Side-chain choices for an antibody against a bacterial polyketide cyclase/dehydrase

The target is a bacterial polyketide cyclase/dehydrase, or possibly one domain of it. The site in question combines beta strands, a loop and a helical surface rich in charged side chains.

Target sequence: MHHIESMIRIYAPCEKVWQVLTDFESYPNWNPFIKSISGELKLGRKLQVKILPPNEKEMSFSPTIIRTLAGREIRWSGKFLIKGLFDGEHYFELEQIDEHTTLFVQGEYFSGLLVGLMSGILEKTKMGFQHMNRALKKTCES

The binder is an antibody Fv with heavy (HC) and light (LC) variable domains, each numbered sequentially along its chain.

Starting design: VH: EVQLVESGGGLVQPGGSLRLSCAASGLTFRRYKISWVRQAPGKGLEWVSVFINPFLQKNADSVKGRFTISRDNSKNTLYLQMNSLRAEDTAVYYCARDDLLKPDVVWGQGTTVTVSS VL: DIQMTQSPSSLSASVGDRVTITCRASQSIDNSLNWYQQKPGKAPKLLIYANKYLQSGVPSRFSGSGSGTDFTLTISSLQPEDFAIYYCQEDLDLETLYTFGPGTKVDIK

Predicted complex (target, then binder):
């Protein structure tokens, strides 16, 4: 079991951060890590996601939404091979600190038999989260 | 009311060691980031070490390899172990608590470290 | 690695004067800029966070402006108790160390 997490303080109201985060059509315009994302933001729905980790090739996958709380959380789960070999659970969490400040957290739990063999991609994935966090902050604060 | 109390400062010879303590409340992964900030006599403020969570701590390049930050949850206390001390490490050392959820920084009163023969 | 500079390094002004202090970051830090006041023998005191929001208990004569790489602290009418050193500080990345500017000393004539 591996867990990676990143966080950033965004000086904008939670409602603004949520609006930018959930405007999937605009992701190619600002997001250096999630190059595209589409689908319905609804429990049980599959999304189509394309990511570009630093110094890696683009990767595509179709995770299933397992939790969504408006203004607070999006969580999805997917498998990259056979279930139990390499599985991922990704989350975005927002917490409004005050009327001008939001804490944005994103992370992922990795599990399965092959997780230890893929440590290099996990490190680059964390860097990708950090790049996205900074871009989200810049977008929300402009 | 949150209070930070630093202790452990004193006079030490070059090459010596000293352990600073910061008693603080509410240290959690998502809640608080605790740092050591120092100020040499007549100089500006420098962030030297930070504890963010058990898996993420950082030191400034100027003290990397010599200083180690750690936390004892049972005592709600943060430590700065300072080894191989140099004259340029002479400073007032402040403990600073940054509320990750609330942009509100609480500072201790400082503890003085003097590295001199 | 973010570098912070401040200008001027020191200034003298009279009570009632408008005082401005500038801070520049080596790269964009958006609005992640704080202003601190420090008096001799005391811990630093946060005045302004996120470039423009006053910390609780701070007089309204203090204000911040700017964004990105260029920031200004303004004291609209200098008071005798404002004799201090003022530091800008960035907090862009919560997962590492922050950076202080070198400070600006304000002396009252």
């Amino acid at each position: 079991m591996h867990h990676i997490e990143s966080m950033i303080r965004i000086y904008a109201p939670c409602e603004k951060v949520w609006q930018v985060l959930t405007d999937f059509e605009s992701y190619p315009n600002w997001n250096p890590f999630i190059k595209s994302i589409s689908g319905e933001l609804k429990l049980g729905r599959k999304l189509q996601v394309k990511i570009l980790p630093p110094n890696e090739k683009e990767m595509s996958f179709s995770p299933t939404i397992i939790r969504t709380l408006a203004g607070r959380e999006i969580r999805w789960s997917g498998k990259f091979l056979i279930k139990g070999l390499f599985d991922g659970e990704h989350y975005f969490e927002l917490e409004q600190i005050d009327e001008h400040t939001t804490l944005f957290v994103q992370g992922e739990y990795f599990s399965g038999l092959l997780v230890g063999l893929m440590s290099g991609i996990l490190e680059k994935t964390k860097m990708g989260f950090q790049h996205m966090n900074r871009a989200l902050k810049k977008t929300c604060e402009s | 009311e949150v209070q930070l109390v630093e202790s452990g400062g004193g006079l030490v010879q070059p090459g010596g060691s000293l352990r600073l303590s910061c008693a603080a409340s509410g240290l959690t992964f998502r809640r608080y980031k605790i740092s050591w900030v120092r100020q040499a006599p007549g100089k500006g403020l420098e962030w030297v070490s930070v504890f963010i969570n058990p898996f993420l701590q950082k030191n400034a390049d100027s003290v990397k390899g010599r200083f180690t930050i750690s936390r004892d949850n049972s005592k709600n206390t943060l430590y700065l172990q300072m080894n191989s001390l140099r004259a340029e490490d002479t400073a007032v050392y402040y403990c600073a608590r940054d509320d990750l959820l609330k942009p509100d920084v609480v500072w201790g009163q400082g503890t003085t470290v003097t590295v001199s023969s | 690695d973010i570098q912070m500079t401040q200008s001027p390094s020191s200034l003298s002004a009279s009570v009632g004067d408008r005082v401005t202090i500038t801070c520049r970051a080596s790269q964009s830090i958006d609005n992640s800029l704080n202003w601190y006041q420090q008096k001799p023998g005391k811990a630093p005191k946060l005045l302004i966070y996120a470039n423009k929001y006053l910390q609780s208990g701070v007089p309204s004569r203090f204000s911040g402006s700017g964004s990105g790489t260029d920031f200004t602290l303004t004291i609209s009418s200098l008071q005798p108790e404002d004799f201090a050193i003022y530091y800008c500080q960035e907090d862009l990345d919560l997962e590492t160390l922050y950076t202080f500017g070198p400070g600006t000393k304000v002396d009252i004539k």

All structures and binding outcomes here are computed predictions, with no measurements behind them. Each trial makes a substitution in the incumbent, the best design so far, and is judged against it. The starting design has no reliably modelled position on the target.

Problem 1. Is the LC p.Ser32Leu variant predicted to be a poorer binder than the incumbent?

Solution. Yes, a poorer binder in the prediction. A small hydroxyl side chain in CDR-L1 gives way to a larger hydrocarbon that cannot hydrogen bond. Neither version docks reliably, so no particular contact can be blamed. Serine stays.

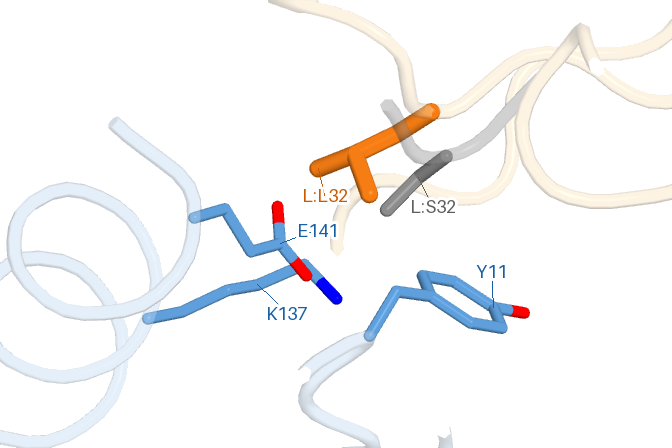
LC p.Ser32Leu near target Tyr11, Lys137 and Glu141, with the old side chain gray, the new one orange and target residues blue. Only one of the repeated predictions is pictured each time, with dashes for its possible hydrogen bonds; the text follows the consensus of the predictions, so the two can differ.

Problem 2. Which direction does predicted binding move with LC p.Asp91Trp?

Solution. Downward. CDR-L3 trades a compact carboxylate for a bulky aromatic ring. Either the lost charge or the added volume might be responsible, but both models are too uncertain to tell. Aspartate stays.

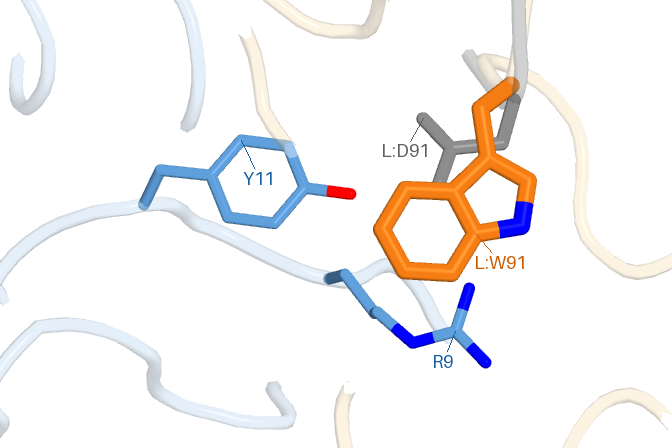
LC p.Asp91Trp with target Arg9 and Tyr11.

Problem 3. Does HC p.Pro103Glu improve predicted binding?

Solution. No, it stays about the same. The substitution removes a backbone constraint from CDR-H3 and adds a negative charge, yet the placement on the target remains unresolved. The incumbent keeps proline.

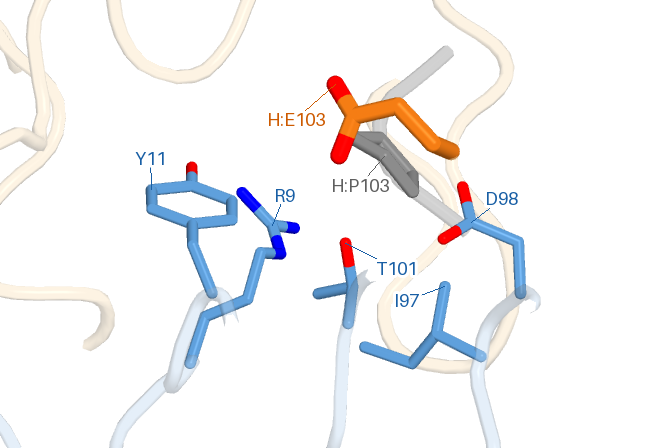
HC p.Pro103Glu with target Arg9, Tyr11, Ile97, Asp98 and Thr101.

Problem 4. Is the LC p.Ser28Asn variant expected to bind better than the incumbent, worse, or the same?

Solution. Worse, by prediction. This CDR-L1 position stays polar and neutral while growing somewhat larger. With no trustworthy docking before or after, the cause is unknown. Serine is retained.

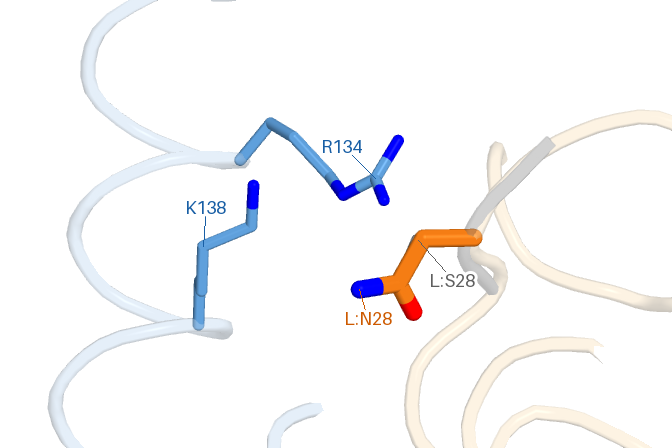
LC p.Ser28Asn with target Arg134 and Lys138.

Problem 5. Does HC p.Asp98Ser make for a better or a worse predicted binder?

Solution. A worse one. Serine preserves some hydrogen-bonding ability in CDR-H3 but gives up the negative charge. That charge may matter, although neither model is firm enough to identify a partner for it. Aspartate stays.

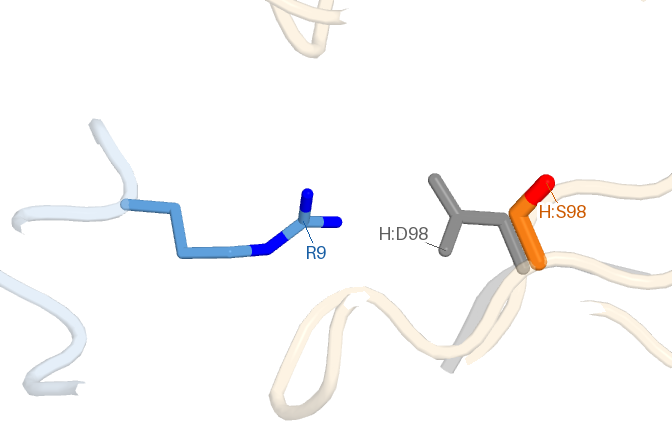
HC p.Asp98Ser with target Arg9.

Problem 6. Is the HC p.Leu56Ile variant predicted to be a poorer binder than the incumbent?

Solution. No, it is a better predicted binder. The design now settles into a credible position, in which this CDR-H2 residue lightly brushes target Glu5 and Met7. Isoleucine is the same size as leucine but branches closer to the backbone, which may favor a loop shape suited to the target strand. Such faint contact does not by itself explain the gain. This variant becomes the incumbent.

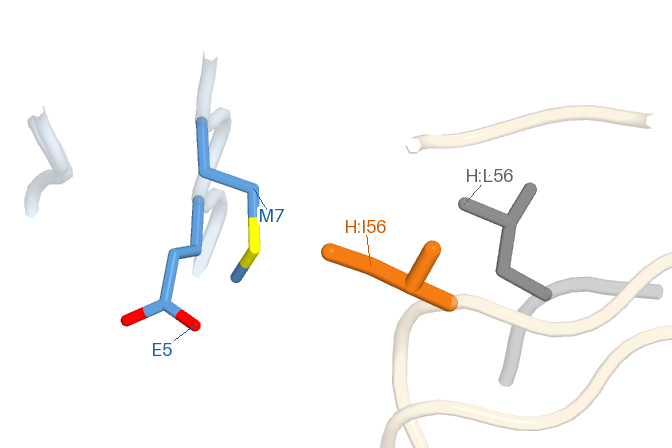
HC p.Leu56Ile with target Glu5 and Met7.

Problem 7. Which direction does predicted binding move with HC p.Asp98Gly?

Solution. Downward. In the incumbent, this CDR-H3 aspartate forms a salt bridge with target Arg9. Glycine has no side chain to offer and loosens the backbone, and the variant no longer docks convincingly. Taken with the serine result, this suggests that the carboxylate is useful. Aspartate remains.

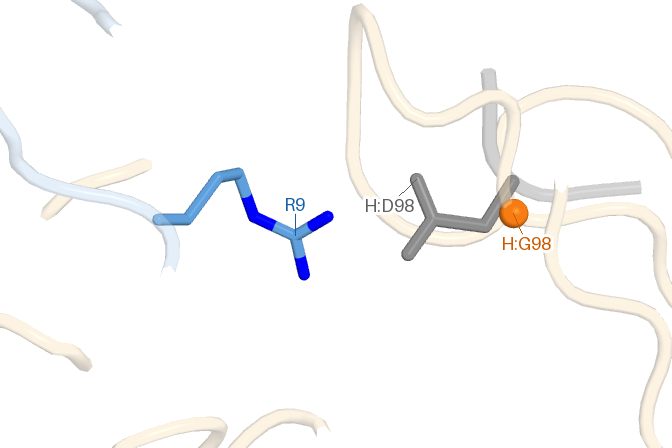
HC p.Asp98Gly with target Arg9.

Problem 8. Does LC p.Glu95Gln improve predicted binding?

Solution. No, predicted binding worsens. This CDR-L3 glutamate links strand and helix on the target: it rests against Ser6, hydrogen bonds to the Met7 backbone and to Gln130, and forms a salt bridge with Lys126. Glutamine has nearly the same shape but no charge, and with it the docking becomes unreliable. The likely lesson is that this spot needs an anion. The substitution is discarded.

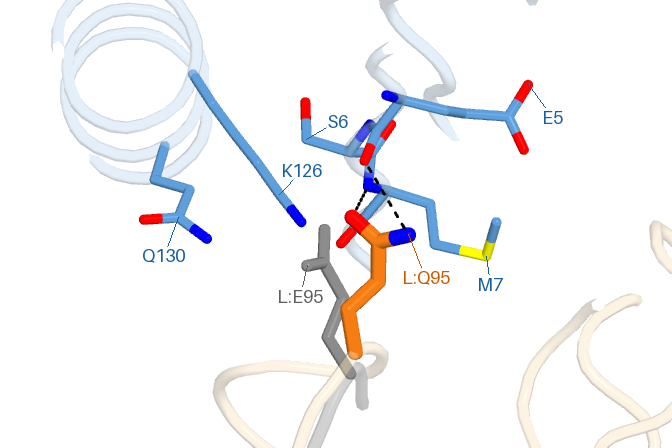
LC p.Glu95Gln with target Glu5, Ser6, Met7, Lys126 and Gln130.

Problem 9. Is the LC p.Glu95Asp variant expected to bind better than the incumbent, worse, or the same?

Solution. Far better, by prediction. Aspartate keeps all of glutamate's contacts, with target Ser6, the Met7 backbone, Lys126 and Gln130, on a side chain one carbon shorter. Next door, LC Leu94 gains a backbone-to-backbone hydrogen bond with target Met7, and HC Ile56 now sits against target Glu5. LC Asp91 loses a hydrogen bond to target Tyr11. The shorter acid plausibly lets CDR-L3 draw closer to the strand while preserving the charge pair. This variant is the new incumbent.

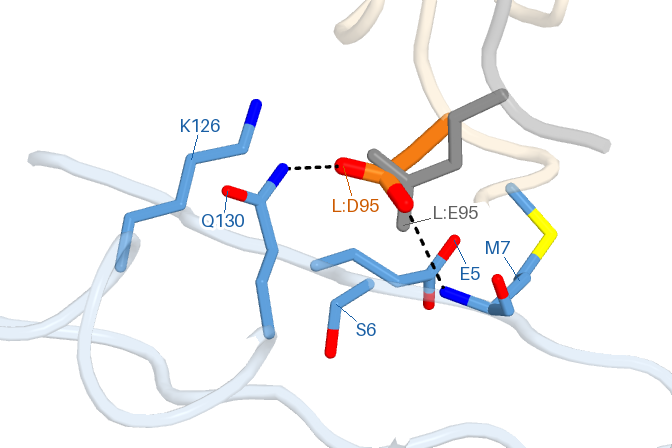
LC p.Glu95Asp with target Glu5, Ser6, Met7, Lys126 and Gln130.

Problem 10. Does LC p.Gln27Trp make for a better or a worse predicted binder?

Solution. A better one. The CDR-L1 glutamine only grazes target Arg134, and the tryptophan makes no consistent contact with the target at all. The contacts therefore leave the gain unexplained, though an effect on the loop's own shape is possible. Tryptophan is carried forward.

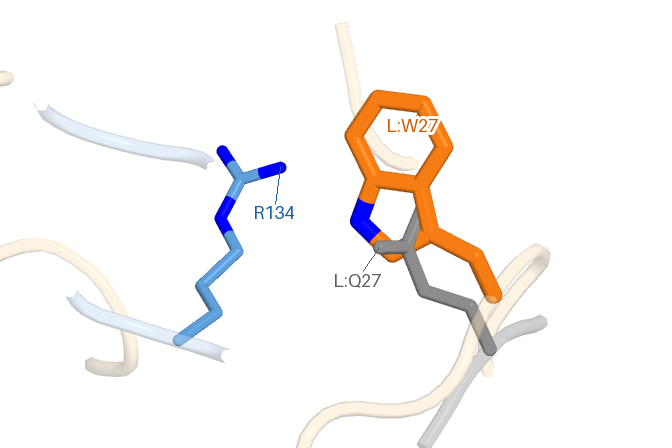
LC p.Gln27Trp with target Arg134.

Problem 11. Is the HC p.Asp98Gln variant predicted to be a poorer binder than the incumbent?

Solution. Yes, a poorer binder in the prediction. The salt bridge to target Arg9 disappears, and glutamine finds no lasting partner on the target. HC Leu100 gains contact with target Met7, evidently without making up the difference. Serine, glycine and glutamine differ in size but all lack charge, which points to the negative charge as the valuable feature. Aspartate stays.

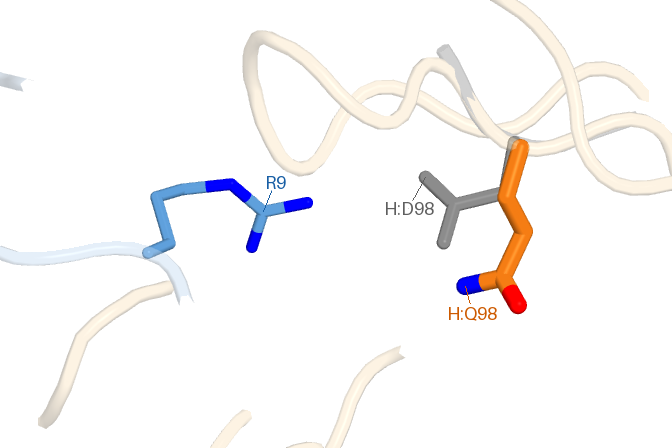
HC p.Asp98Gln with target Arg9.

Problem 12. Which direction does predicted binding move with LC p.Asp30Gly?

Solution. Upward. This CDR-L1 aspartate lies against target Lys137 but also brings its negative charge close to target Glu141. Glycine makes only glancing contact with either. LC Asn31 comes to rest on target Tyr11, while HC Leu101 loses its contact with target Glu95. Relief of charge repulsion is a reasonable explanation, and glycine's backbone freedom may also help. The variant becomes the incumbent.

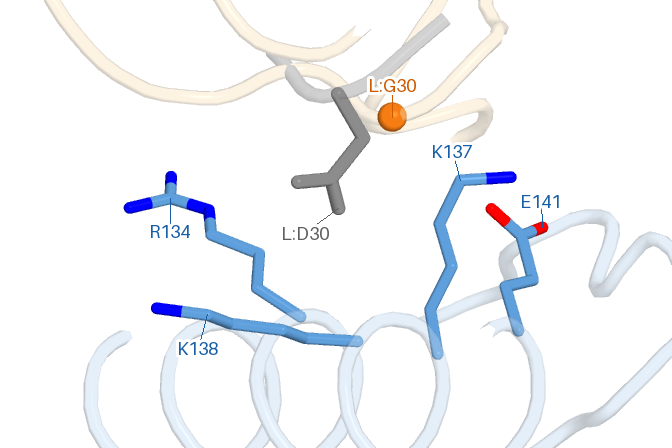
LC p.Asp30Gly with target Arg134, Lys137, Lys138 and Glu141.

Problem 13. Does HC p.Asp99Asn improve predicted binding?

Solution. No, it stays about the same. This CDR-H3 residue hydrogen bonds to target Arg9 through its backbone, and asparagine does so just as aspartate does. That probably explains why the charge is dispensable here, unlike at neighboring HC Asp98. The incumbent is unchanged.

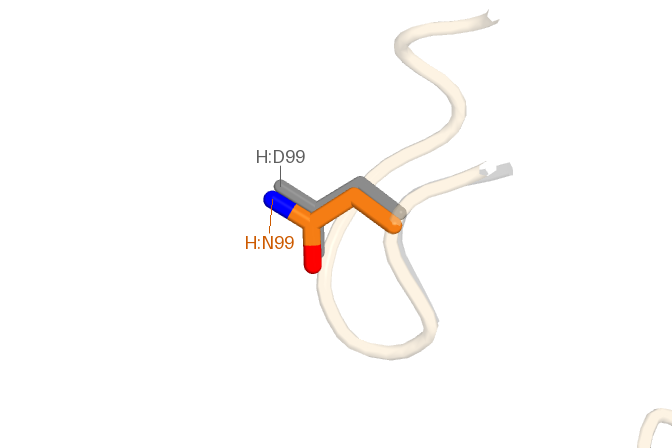
HC p.Asp99Asn, with no target residue close enough to be drawn.

Problem 14. Is the HC p.Arg31Phe variant expected to bind better than the incumbent, worse, or the same?

Solution. About the same, by prediction. Neither arginine nor phenylalanine at this CDR-H1 position keeps in contact with the target, so even a drastic change of chemistry appears to matter little. Arginine stays.

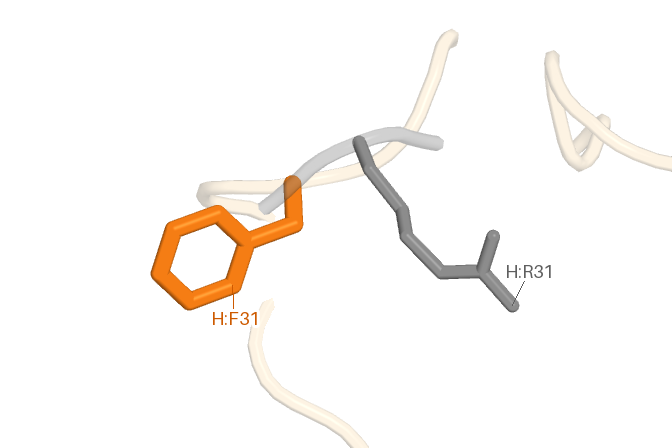
HC p.Arg31Phe, with no target residue close enough to be drawn.

Problem 15. Does HC p.Ile52Val make for a better or a worse predicted binder?

Solution. Neither; it stays comparable. Both side chains only skim target Met7 from CDR-H2, and trimming one carbon from so marginal a contact seems to cost little. Isoleucine is retained.

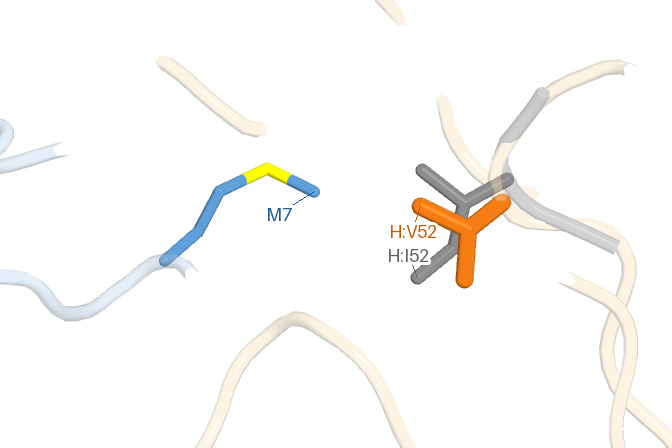
HC p.Ile52Val with target Met7.

Problem 16. Is the LC p.Asp93Gly variant predicted to be a poorer binder than the incumbent?

Solution. Yes, a far poorer predicted binder. This CDR-L3 aspartate forms a salt bridge with target Arg134, whereas glycine holds no contact with the target. The losses spread: LC Asp95 gives up its salt bridge with target Lys126, and LC Asn31 leaves target Tyr11. New packing of HC Leu101 against target Glu95, and of LC Asp95 against target Gln130, does not compensate. The aspartate probably both anchors the loop to the helix and positions its neighbors, so it stays.

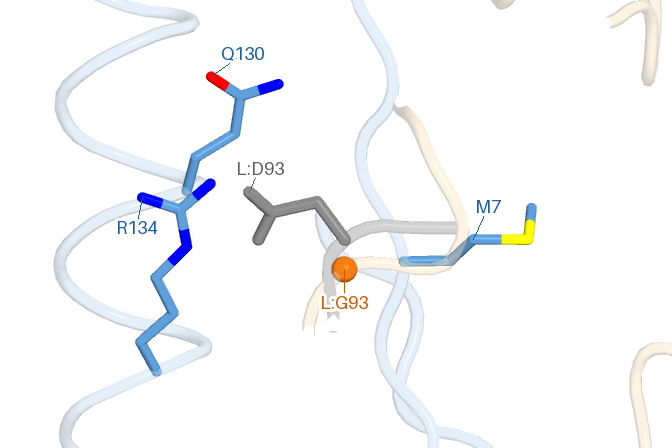
LC p.Asp93Gly with target Met7, Gln130 and Arg134.

Problem 17. Which direction does predicted binding move with HC p.Ile56Val?

Solution. Nowhere; it stays roughly flat. Isoleucine lies against target Glu5, while valine leans on target Met7, as HC Ile52 now does too. One modest contact seems to stand in for another. Both residues are beta-branched, consistent with the idea that branching underlies the earlier gain over leucine. Isoleucine stays.

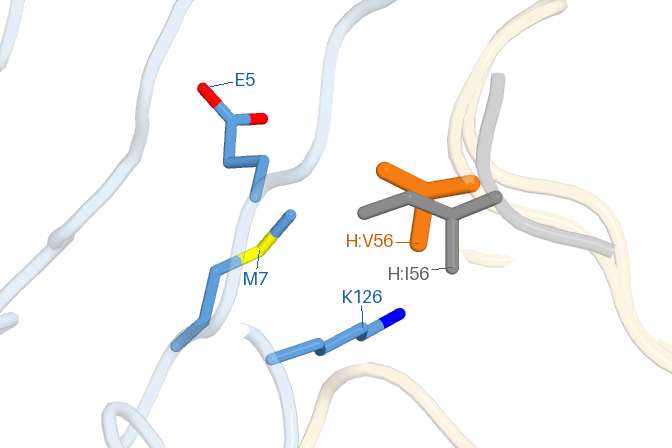
HC p.Ile56Val with target Glu5, Met7 and Lys126.

The best design overall carries HC p.Leu56Ile and LC p.Gln27Trp + p.Asp30Gly + p.Glu95Asp. It is predicted to bind far better than the starting design, and its interface is modelled with confidence.

Final design: VH: EVQLVESGGGLVQPGGSLRLSCAASGLTFRRYKISWVRQAPGKGLEWVSVFINPFIQKNADSVKGRFTISRDNSKNTLYLQMNSLRAEDTAVYYCARDDLLKPDVVWGQGTTVTVSS VL: DIQMTQSPSSLSASVGDRVTITCRASWSIGNSLNWYQQKPGKAPKLLIYANKYLQSGVPSRFSGSGSGTDFTLTISSLQPEDFAIYYCQEDLDLDTLYTFGPGTKVDIK

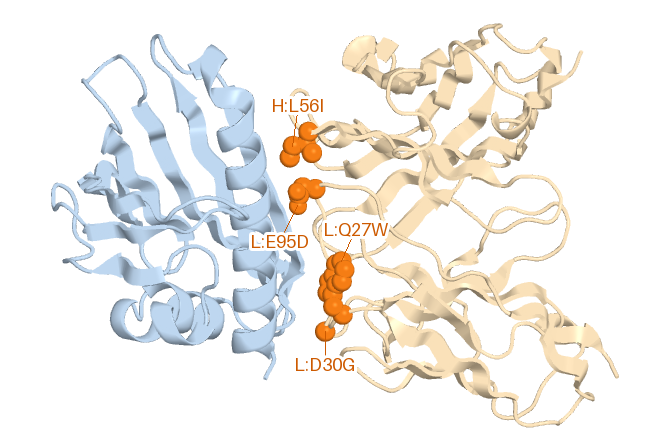
The whole final complex, with the target pale blue, the binder pale orange and the side chains that differ from the start as orange spheres.

The predictions favor an acidic CDR-L3 that spans the target's first strand and its helical surface. LC position 95 does best with the short carboxylate of aspartate, which meets target Lys126, Gln130 and the Met7 backbone. LC Asp93 pairs with target Arg134, and LC Asp91 with target Arg9. The leucines between these acids, though never varied, supply nonpolar contact: LC Leu92 against target Ile8, Arg134 and Lys137, and LC Leu94 along target Met7, Ile8 and Arg9, with a backbone hydrogen bond to Met7.

In CDR-H3, aspartate is favored at HC position 98, although the salt bridge to target Arg9 seen in earlier models is not among the final contacts. HC Asp99 and Leu100 engage that arginine through their backbones, HC Pro103 lies against it, and HC Leu101 covers target Ile97. CDR-H2 suits a beta-branched hydrophobic residue at HC position 56, beside the contact of HC Phe55 with target His3. In CDR-L1, the predictions favor glycine at LC position 30, serine at 32, where it hydrogen bonds to target Lys137, and, for unclear reasons, tryptophan at 27. LC Asn31 and Ala50 rest against target Tyr11.

The predictions weigh against neutralizing LC Asp91, Asp93 or the acid at 95, or HC Asp98, and against leucine at LC position 32 or asparagine at 28. They also disfavor an acid close to target Glu141. Negative charge appears to pay where it meets the target's lysines and arginines without an acidic neighbor to repel it.